User: The target is a DUF1842 domain-containing protein from Paenibacillus: MPFTTGLITNTRAFGTAASTVAVNTRNITSTPITVLMEVYVVPPATNTLTLIYVTGFTLAGHSSDTREFSVAGDIAWEVQLDQSGILSEVAFSVFGLDEFGNLVHGQNIKVEDWMPITAFSSPL

The starting binder is a nanobody: EVQLVESGGRLVRTGGSLRLSCAASGFTFSDYLMGWFRQAPGKEREVVAAILSDGDFMWHADFVKGRFTISRDNAKNTVYLQMNSLKPEDTAVYYCAAFDTSATRADEQYYYWGQGTQVTVSS

Predicted complex (target, then binder):
Amino acid sequence: MPFTTGLITNTRAFGTAASTVAVNTRNITSTPITVLMEVYVVPPATNTLTLIYVTGFTLAGHSSDTREFSVAGDIAWEVQLDQSGILSEVAFSVFGLDEFGNLVHGQNIKVEDWMPITAFSSPL
Amino acid sequence: EVQLVESGGRLVRTGGSLRLSCAASGFTFSDYLMGWFRQAPGKEREVVAAILSDGDFMWHADFVKGRFTISRDNAKNTVYLQMNSLKPEDTAVYYCAAFDTSATRADEQYYYWGQGTQVTVSS
């Protein structure tokens, strides 16, 4: 069952808030898991939810992964992911990072704040 | 140019099996995630399964786990979807897709779709 952050506003008074998003996954079990991610943005020129990255990987037991994706210049972003483990044994989060690598306030989505969805969104 | 050609869709009975094929050309496989998607009438297109070009990574949607298996044959440049224990709700047009994992923006051709193959599961 995939999960989404929902659509996250990336505007501020001047420019965009995050330039990258960092997606973290952590496997606390001894068994490898699989992760599939989709990253969407809303460019200001089109104002349309747009798929910009698709990636998948195997996460070894007792390991973690961090993936960073550019969202600079986009007025919103959304991350959707699925993983093969049990939620209590796999944690995931996403953080918005500004152009200096600092955390963007209010763009911290922890595992309990992600919403389950029935399927990944399709690209158009 | 990337081309994806699906085949194997047909009418089958509930509980039946079917194997879909996707012949791919025009790209270097190491840079692509291959997937099967489906779209039922009046519904959004949804990802069913995905595989990396070398076959080390495979992912299947929860609604098909244990029933469908994605695989590939590198010598034939072909991706497969083995579909077992078919149900009426599996009725859809099935699309092969390729995603360039090195691409960064949507205004370029960084993902490609086949034309689709119809699968119909009767009771």
């Amino acid at each position: 069952m995939p999960f989404t952050t929902g659509l996250i506003t990336n505007t501020r008074a001047f420019g965009t808030a995050a330039s990258t998003v960092a997606v973290n996954t952590r496997n606390i079990t001894s068994t490898p898991i699989t992760v599939l991610m989709e990253v969407y943005v809303v460019p200001p020129a089109t104002n349309t939810l747009t798929l910009i990255y698709v990636t998948g990987f195997t996460l070894a037991g007792h390991s973690s992964d961090t993936r960073e994706f550019s969202v600079a210049g986009d007025i919103a972003w959304e991350v959707q992911l699925d993983q093969s483990g049990i939620l209590s044994e796999v944690a995931f989060s996403v953080f918005g990072l500004d152009e200096f690598g600092n955390l963007v306030h209010g763009q911290n989505i922890k595992v309990e704040d992600w919403m389950p969805i029935t399927a990944f969104s399709s690209p158009l | 140019e990337v081309q994806l050609v699906e085949s194997g869709g047909r009418l089958v009975r509930t509980g039946g099996s079917l194997r879909l094929s996707c012949a791919a050309s025009g790209f270097t496989f190491s840079d692509y995630l291959m997937g099967w998607f489906r779209q039922a009438p009046g519904k959004e297109r949804e990802v069913v399964a995905a595989i990396l070009s070398d076959g080390d990574f495979m992912w299947h949607a929860d609604f098909v786990k244990g029933r469908f298996t994605i695989s590939r044959d590198n010598a034939k440049n072909t991706v497969y979807l083995q579909m077992n224990s078919l149900k009426p709700e599996d009725t859809a047009v099935y699309y092969c897709a390729a995603f360039d994992t090195s691409a960064t923006r949507a205004d370029e051709q960084y993902y490609y779709w086949g034309q689709g193959t119809q699968v119909t599961v009767s009771s």

How does it sit on the target?

Advisor: The structures and binding effects here are model predictions, so experiments might show something different. Numbering runs sequentially along each chain, without an antibody scheme.

In CDR2, binder Phe57 lies across target strand residues Thr34, Val35, Leu36, Gly56 and Phe57. Binder Trp59 rests against target Leu36 and Phe120 and hydrogen bonds to target Asp82. Leu33 in CDR1 and Phe99 in CDR3 both meet target Val54, while framework Arg45, Val47 and Trp113 engage the target's C-terminal tail.

User: Describe the change in predicted affinity resulting from Ala106Arg+Tyr110Asn.

Advisor: Predicted affinity rises, and this mutant becomes the template, the best design so far and the base for further mutations. In CDR3, Ala106 only grazes target Ile52, whereas arginine lies against it and forms a salt bridge with target Asp74. Binder Tyr110 has no stable contact, but asparagine hydrogen bonds to the backbone of target Ile52. Either new polar interaction could account for the gain.

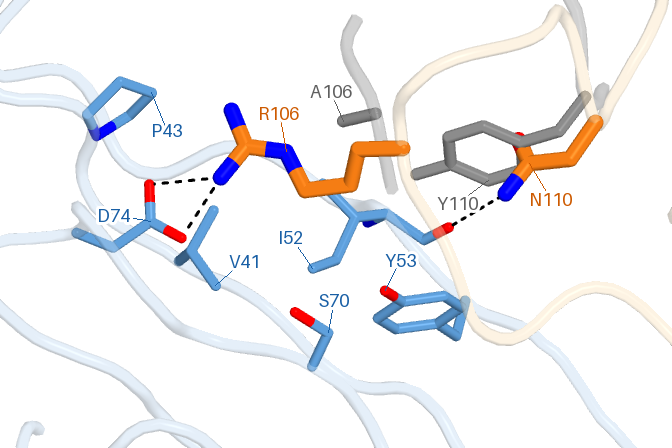
Ala106Arg+Tyr110Asn near target Ile52, Tyr53 and Asp74, with old side chains in gray overlaid on the new pose, new ones in orange and target residues in blue. Dashes in these pictures mark polar contacts in a single prediction; some don't hold up in repeat predictions, and the text doesn't count them.

User: Hypothetically, would Leu33Asn+Arg105Gln make binding worse or better?

Advisor: Far worse, by prediction. In the template, binder Leu33 sits against target Thr55, and CDR3 Arg105 brushes target Tyr53. The mutant has no reliable pose, so its contacts are unknown. A polar amide may be a poor substitute for leucine against this strand.

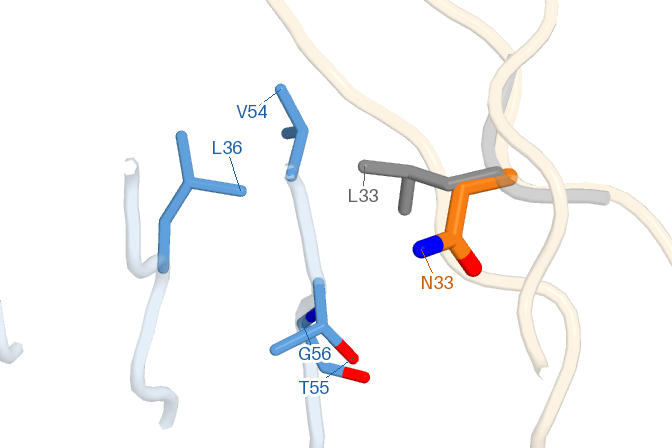
Leu33Asn overlaid on the template's pose, near target Leu36, Val54 and Thr55.

User: Does Phe57Leu+Phe99Leu strengthen the binder's hold?

Advisor: No, predicted binding gets much weaker. The binder gives up one ring spanning the strands around target Leu36 and Gly56, and another on target Val54. The mutant cannot be placed with confidence, but leucine plausibly covers these surfaces less well than a broad, flat ring.

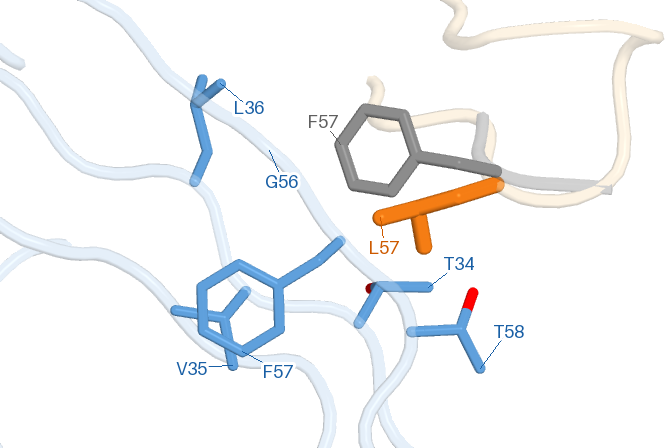
Phe57Leu overlaid on the template's pose, near target Thr34, Leu36 and Gly56.

User: Does the Phe57Ile+Arg106Lys mutant outperform the template?

Advisor: No, it is predicted to underperform. Binder Ile57 reaches only target Thr34 and Thr58, although binder Ala50 and Leu52 take up some of the surface the ring vacates. Binder Lys106 keeps the salt bridge to target Asp74 and adds a hydrogen bond to the backbone of target Ala72. The missing ring seems the likelier cause, though neither mutation is isolated.

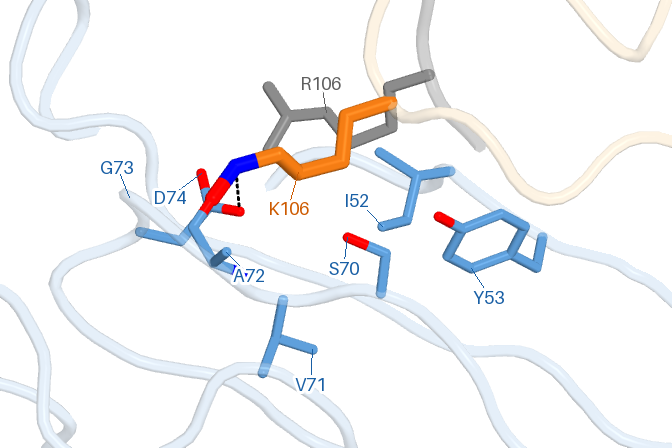
Arg106Lys beside target Ile52, Ser70, Ala72 and Asp74.

User: If Leu33Phe+Arg106Lys were made, would binding suffer?

Advisor: Yes, modelled binding would suffer greatly. Binder Phe33 extends beyond leucine's contact with target Thr55 to Leu36, Val54 and Gly56. Binder Lys106 still pairs with target Asp74 but leaves target Ile52, whose backbone also loses its bond to binder Asn110. The bulkier ring may shift the fit at CDR3's expense.

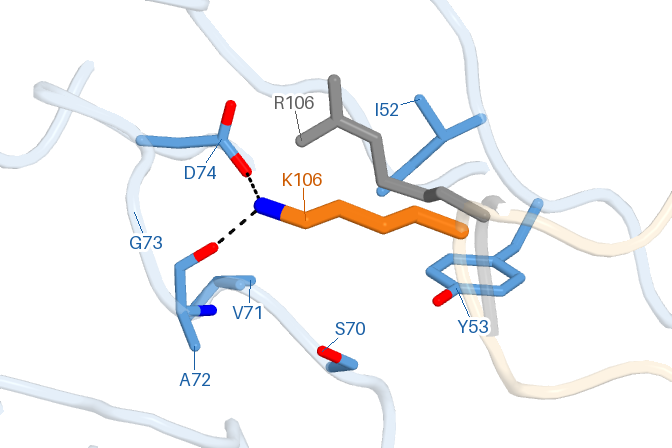
Arg106Lys in this mutant, with target Ile52, Ala72 and Asp74.

User: Is Phe57Met+Thr104Leu deleterious to binding?

Advisor: Yes, it is predicted to be deleterious. Binder Met57 slides toward target Pro32 and Ile33, abandoning target Val35, Leu36, Gly56 and Phe57. In CDR3, Leu104 settles on target Tyr53, which threonine only skims, while binder Asn110 loses its hydrogen bond. A flexible chain may not replace the ring's flat face.

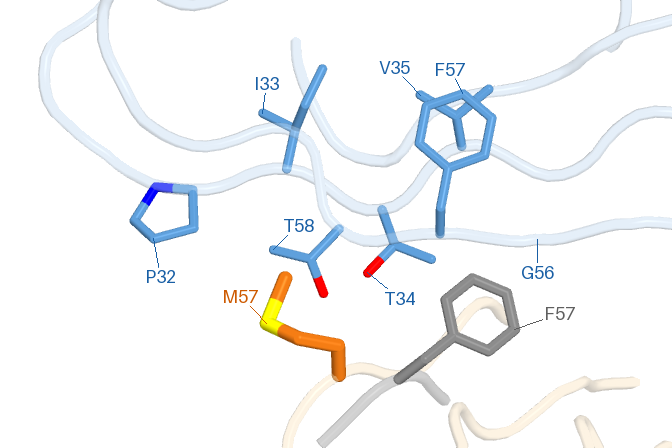
Phe57Met near target Pro32, Ile33, Thr34 and Thr58.

User: How does predicted affinity change with Met58Ile+Ala103Lys?

Advisor: It rises, and this mutant becomes the template. Before and after, CDR2 position 58 hardly reaches target Thr34, and CDR3 position 103 hardly reaches target Tyr53, so local contacts do not explain the gain. Elsewhere, framework Phe37 now meets target Leu51 and framework Glu44 hydrogen bonds to target Ser121, suggesting an indirect effect.

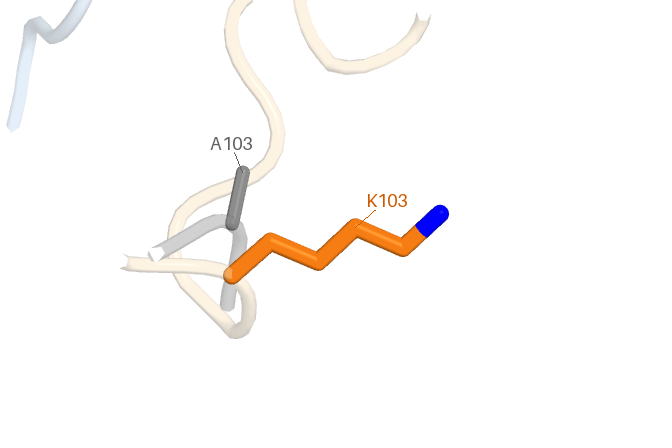
Ala103Lys, with no target residue close enough to be drawn.

User: Would Arg105Tyr+Arg106Ser make this a worse binder or a better one?

Advisor: Worse, the predictions say. Both template arginines use their backbones to hydrogen bond with target Tyr53. Binder Tyr105 instead lies against target Thr20 and Glu68, and binder Ser106 merely grazes target Ser70. Short, neutral serine cannot form the salt bridge to target Asp74, which probably contributes.

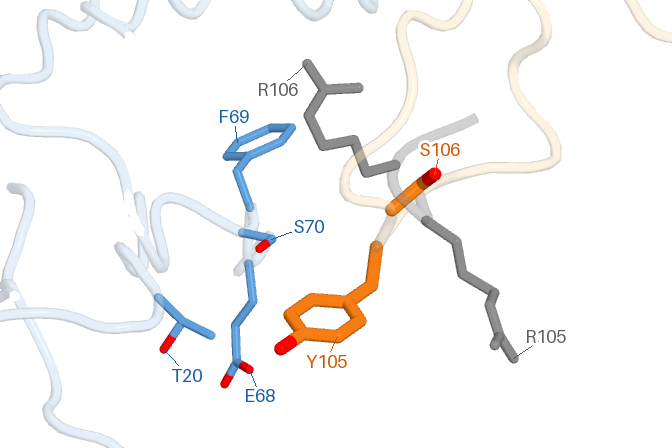
Arg105Tyr+Arg106Ser near target Thr20, Glu68 and Ser70, with the template overlaid on the new pose.

User: Does Arg106Pro+Asn110Ala tighten the hold on the target?

Advisor: No, computed binding gets weaker. Binder Pro106 keeps a backbone hydrogen bond to target Tyr53 but loses arginine's contacts with target Ile52 and Asp74. Binder Ala110 has no amide to bond with the target backbone. New contacts from binder Gln109 apparently do not compensate.

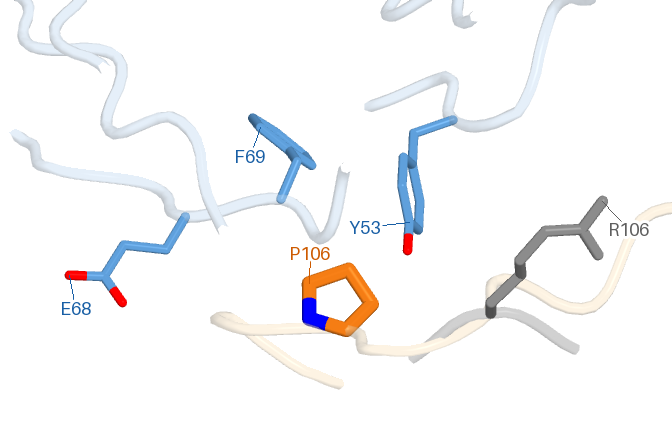
Arg106Pro near target Tyr53, Glu68 and Phe69, with the template overlaid on the new pose.

User: Does the Phe99Tyr+Asn110Trp mutant bind better than the template?

Advisor: No, it is predicted to underperform by a wide margin. Binder Phe99 covers target Leu51 through Val54, whereas tyrosine touches only target Val54 and Pro123. Binder Trp110 takes over that strand without asparagine's hydrogen bond, and binder Leu33 and Phe37 lose their packing. The larger side chains may crowd out their neighbours.

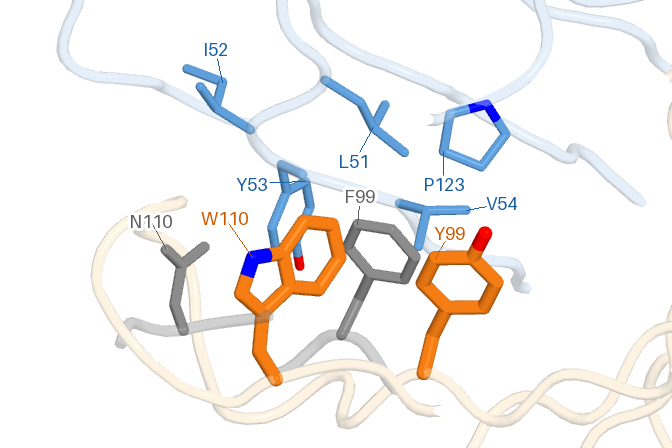
Phe99Tyr+Asn110Trp with target Leu51 through Val54 and Pro123.

User: Would binding suffer with Arg106Pro+Tyr111Phe?

Advisor: Yes, it is expected to suffer. Binder Pro106 only skims target Tyr53 and Ser70, and the salt bridge is gone. In CDR3, Phe111 keeps tyrosine's contact with target Ile52 and adds target Leu51, but binder Phe99 loses part of its footprint. Removing the positive charge is again a plausible cost.

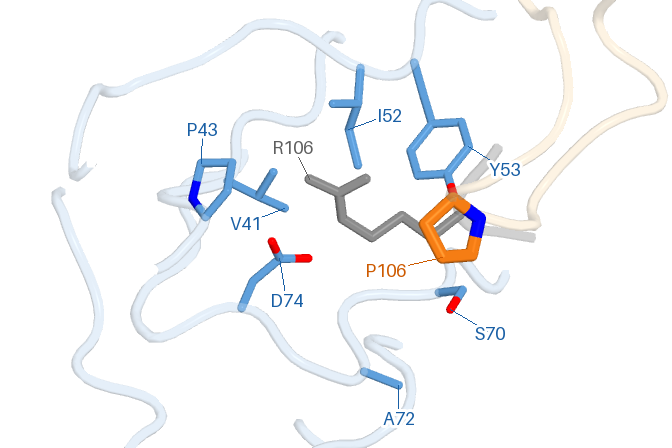
Arg106Pro near target Ile52, Tyr53, Ser70 and Asp74.

User: Is Trp59Phe+Asn110Thr deleterious?

Advisor: Yes, severely so in the prediction. Binder Phe59 touches the same residues as tryptophan but lacks the ring NH that bonds to target Asp82. Binder Thr110 preserves the hydrogen bond to target Ile52, though binder Phe99 slips off target Leu51 and Ile52. The lost tryptophan bond may matter, but so may the disturbed CDR3.

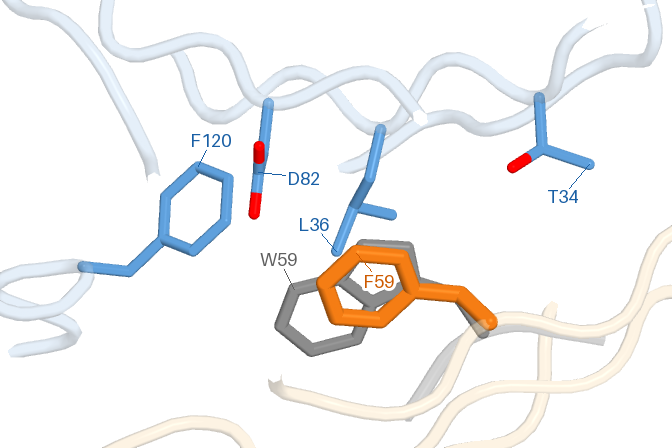
Trp59Phe among target Thr34, Leu36, Asp82 and Phe120.

User: Describe what Leu52Val+Tyr111His does to predicted affinity.

Advisor: Predicted affinity rises, and both mutations join the template. CDR2 position 52 scarcely touches target Gly56 as either leucine or valine, and binder His111 rests on target Ile52 just as tyrosine does. Both side chains are smaller, but the contacts leave the improvement unexplained.

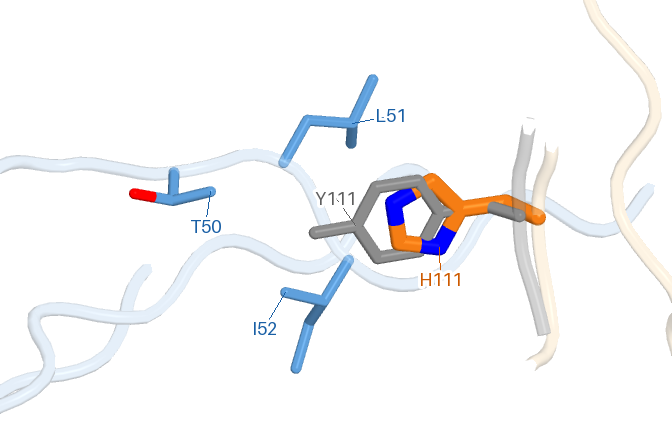
Tyr111His beside target Thr50, Leu51 and Ile52.

User: Hypothetically, is binding better or worse with Arg105Ile+His111Phe?

Advisor: Worse, as modelled. Binder position 105 stays at the fringe near target Tyr53, and binder Phe111 retains the contact with target Ile52. Binder Phe99 loses target Tyr53, while binder Arg106 trades packing on target Ser70 for a backbone hydrogen bond to Tyr53. These small shifts offer no clear cause.

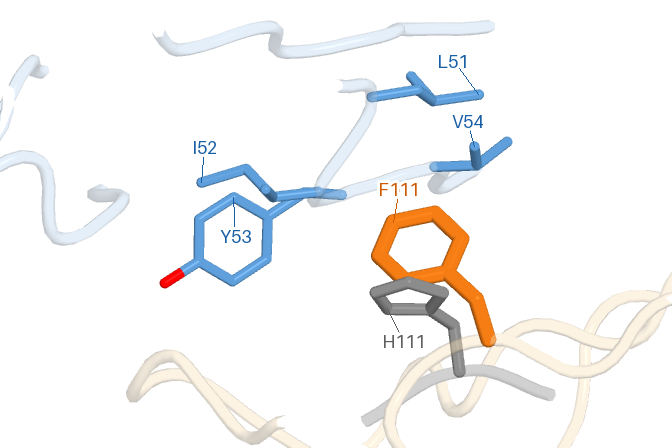
His111Phe beside target Leu51 through Val54.

User: Does Arg105Phe+Arg106Lys strengthen binding?

Advisor: No, predicted binding weakens. Binder Phe105 is as peripheral as the arginine it replaces. Binder Lys106 keeps the salt bridge and adds hydrogen bonds to target Tyr53 and Ala72, yet framework Gln39 and Glu44 lose packing on target Leu124 and Pro123, respectively. Keeping the charge at 106 does not guarantee the same overall fit.

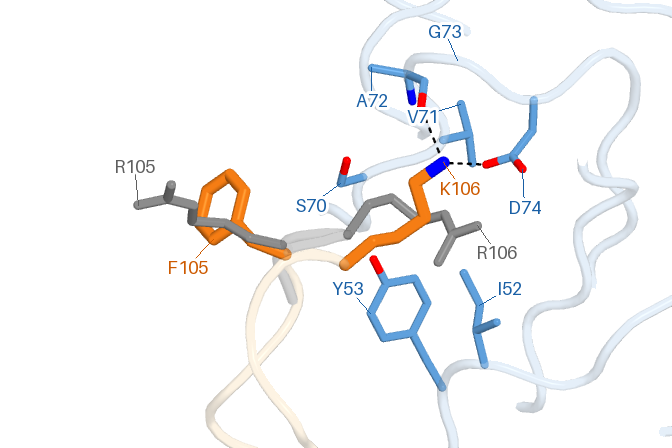
Arg105Phe+Arg106Lys near target Tyr53, Ser70, Ala72 and Asp74.

User: Does the Phe99Tyr+Asn110Phe mutant outperform the template?

Advisor: No, its predicted binding is far poorer. In the template, binder Phe99 covers target Leu51 through Val54, and binder Asn110 bonds to that strand's backbone. No dependable pose emerges for the mutant. Phenylalanine cannot supply the amide's hydrogen bond, and a hydroxyl at 99 may fit poorly against this largely nonpolar patch.

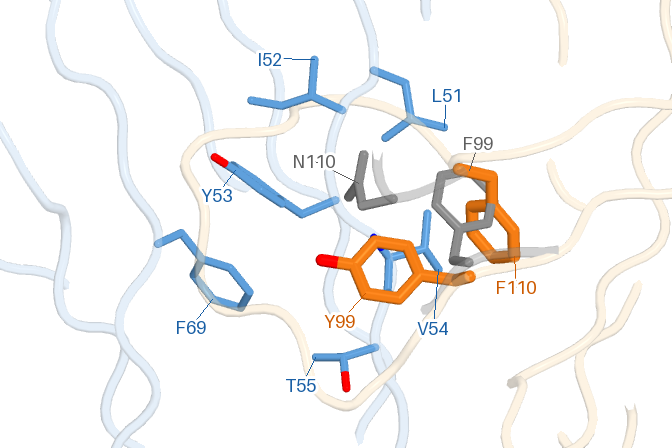
Phe99Tyr+Asn110Phe overlaid on the template's pose, near target Leu51 through Thr55 and Phe69.

User: Which design is best overall?

Advisor: The last template, carrying Leu52Val+Met58Ile+Ala103Lys+Ala106Arg+Tyr110Asn+Tyr111His, has a confidently modelled interface and is predicted to bind far better than the start.

Its sequence is: EVQLVESGGRLVRTGGSLRLSCAASGFTFSDYLMGWFRQAPGKEREVVAAIVSDGDFIWHADFVKGRFTISRDNAKNTVYLQMNSLKPEDTAVYYCAAFDTSKTRRDEQNHYWGQGTQVTVSS

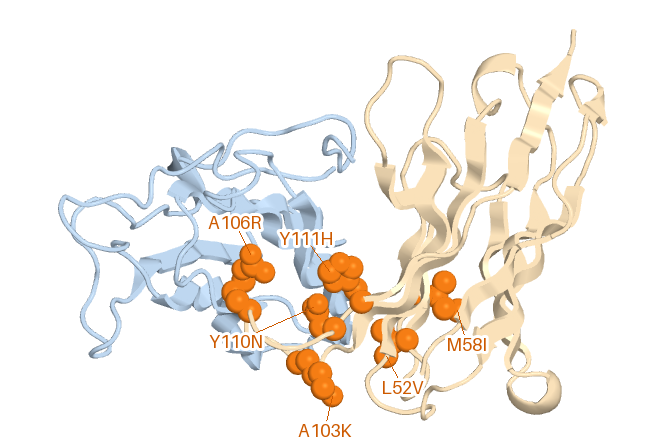
The final complex, with the target in pale blue, the binder in pale orange and side chains that differ from the start as orange spheres.

User: What does this target want from a binder?

Advisor: The predictions favor hydrophobic cover on the target's strands, supported by well-placed polar bonds. Because the mutations come in pairs, each position's preference is an inference.

In CDR2, they favor Phe57 across the strands around target Leu36 and Gly56, and Trp59 for both packing and a hydrogen bond to target Asp82. Binder Leu33 and Phe99 suit the stretch from target Leu51 to Thr55. In CDR3, long, positive Arg106 reaches target Asp74, and compact Asn110 bonds to the backbone of target Ile52, with binder His111 alongside. Framework Gln39, Glu44, Arg45 and Val47 hold the target's tail.

The predictions disfavor mutants that trade the binder's rings at 57 or 99 for aliphatic chains, shrink Trp59, make position 33 polar or bulky, or combine Tyr99 with an aromatic at 110. Every mutant replacing binder Arg105 or Arg106 also falls behind, even with lysine at 106. Extra contacts alone do not promise better predicted binding, especially when they displace existing ones.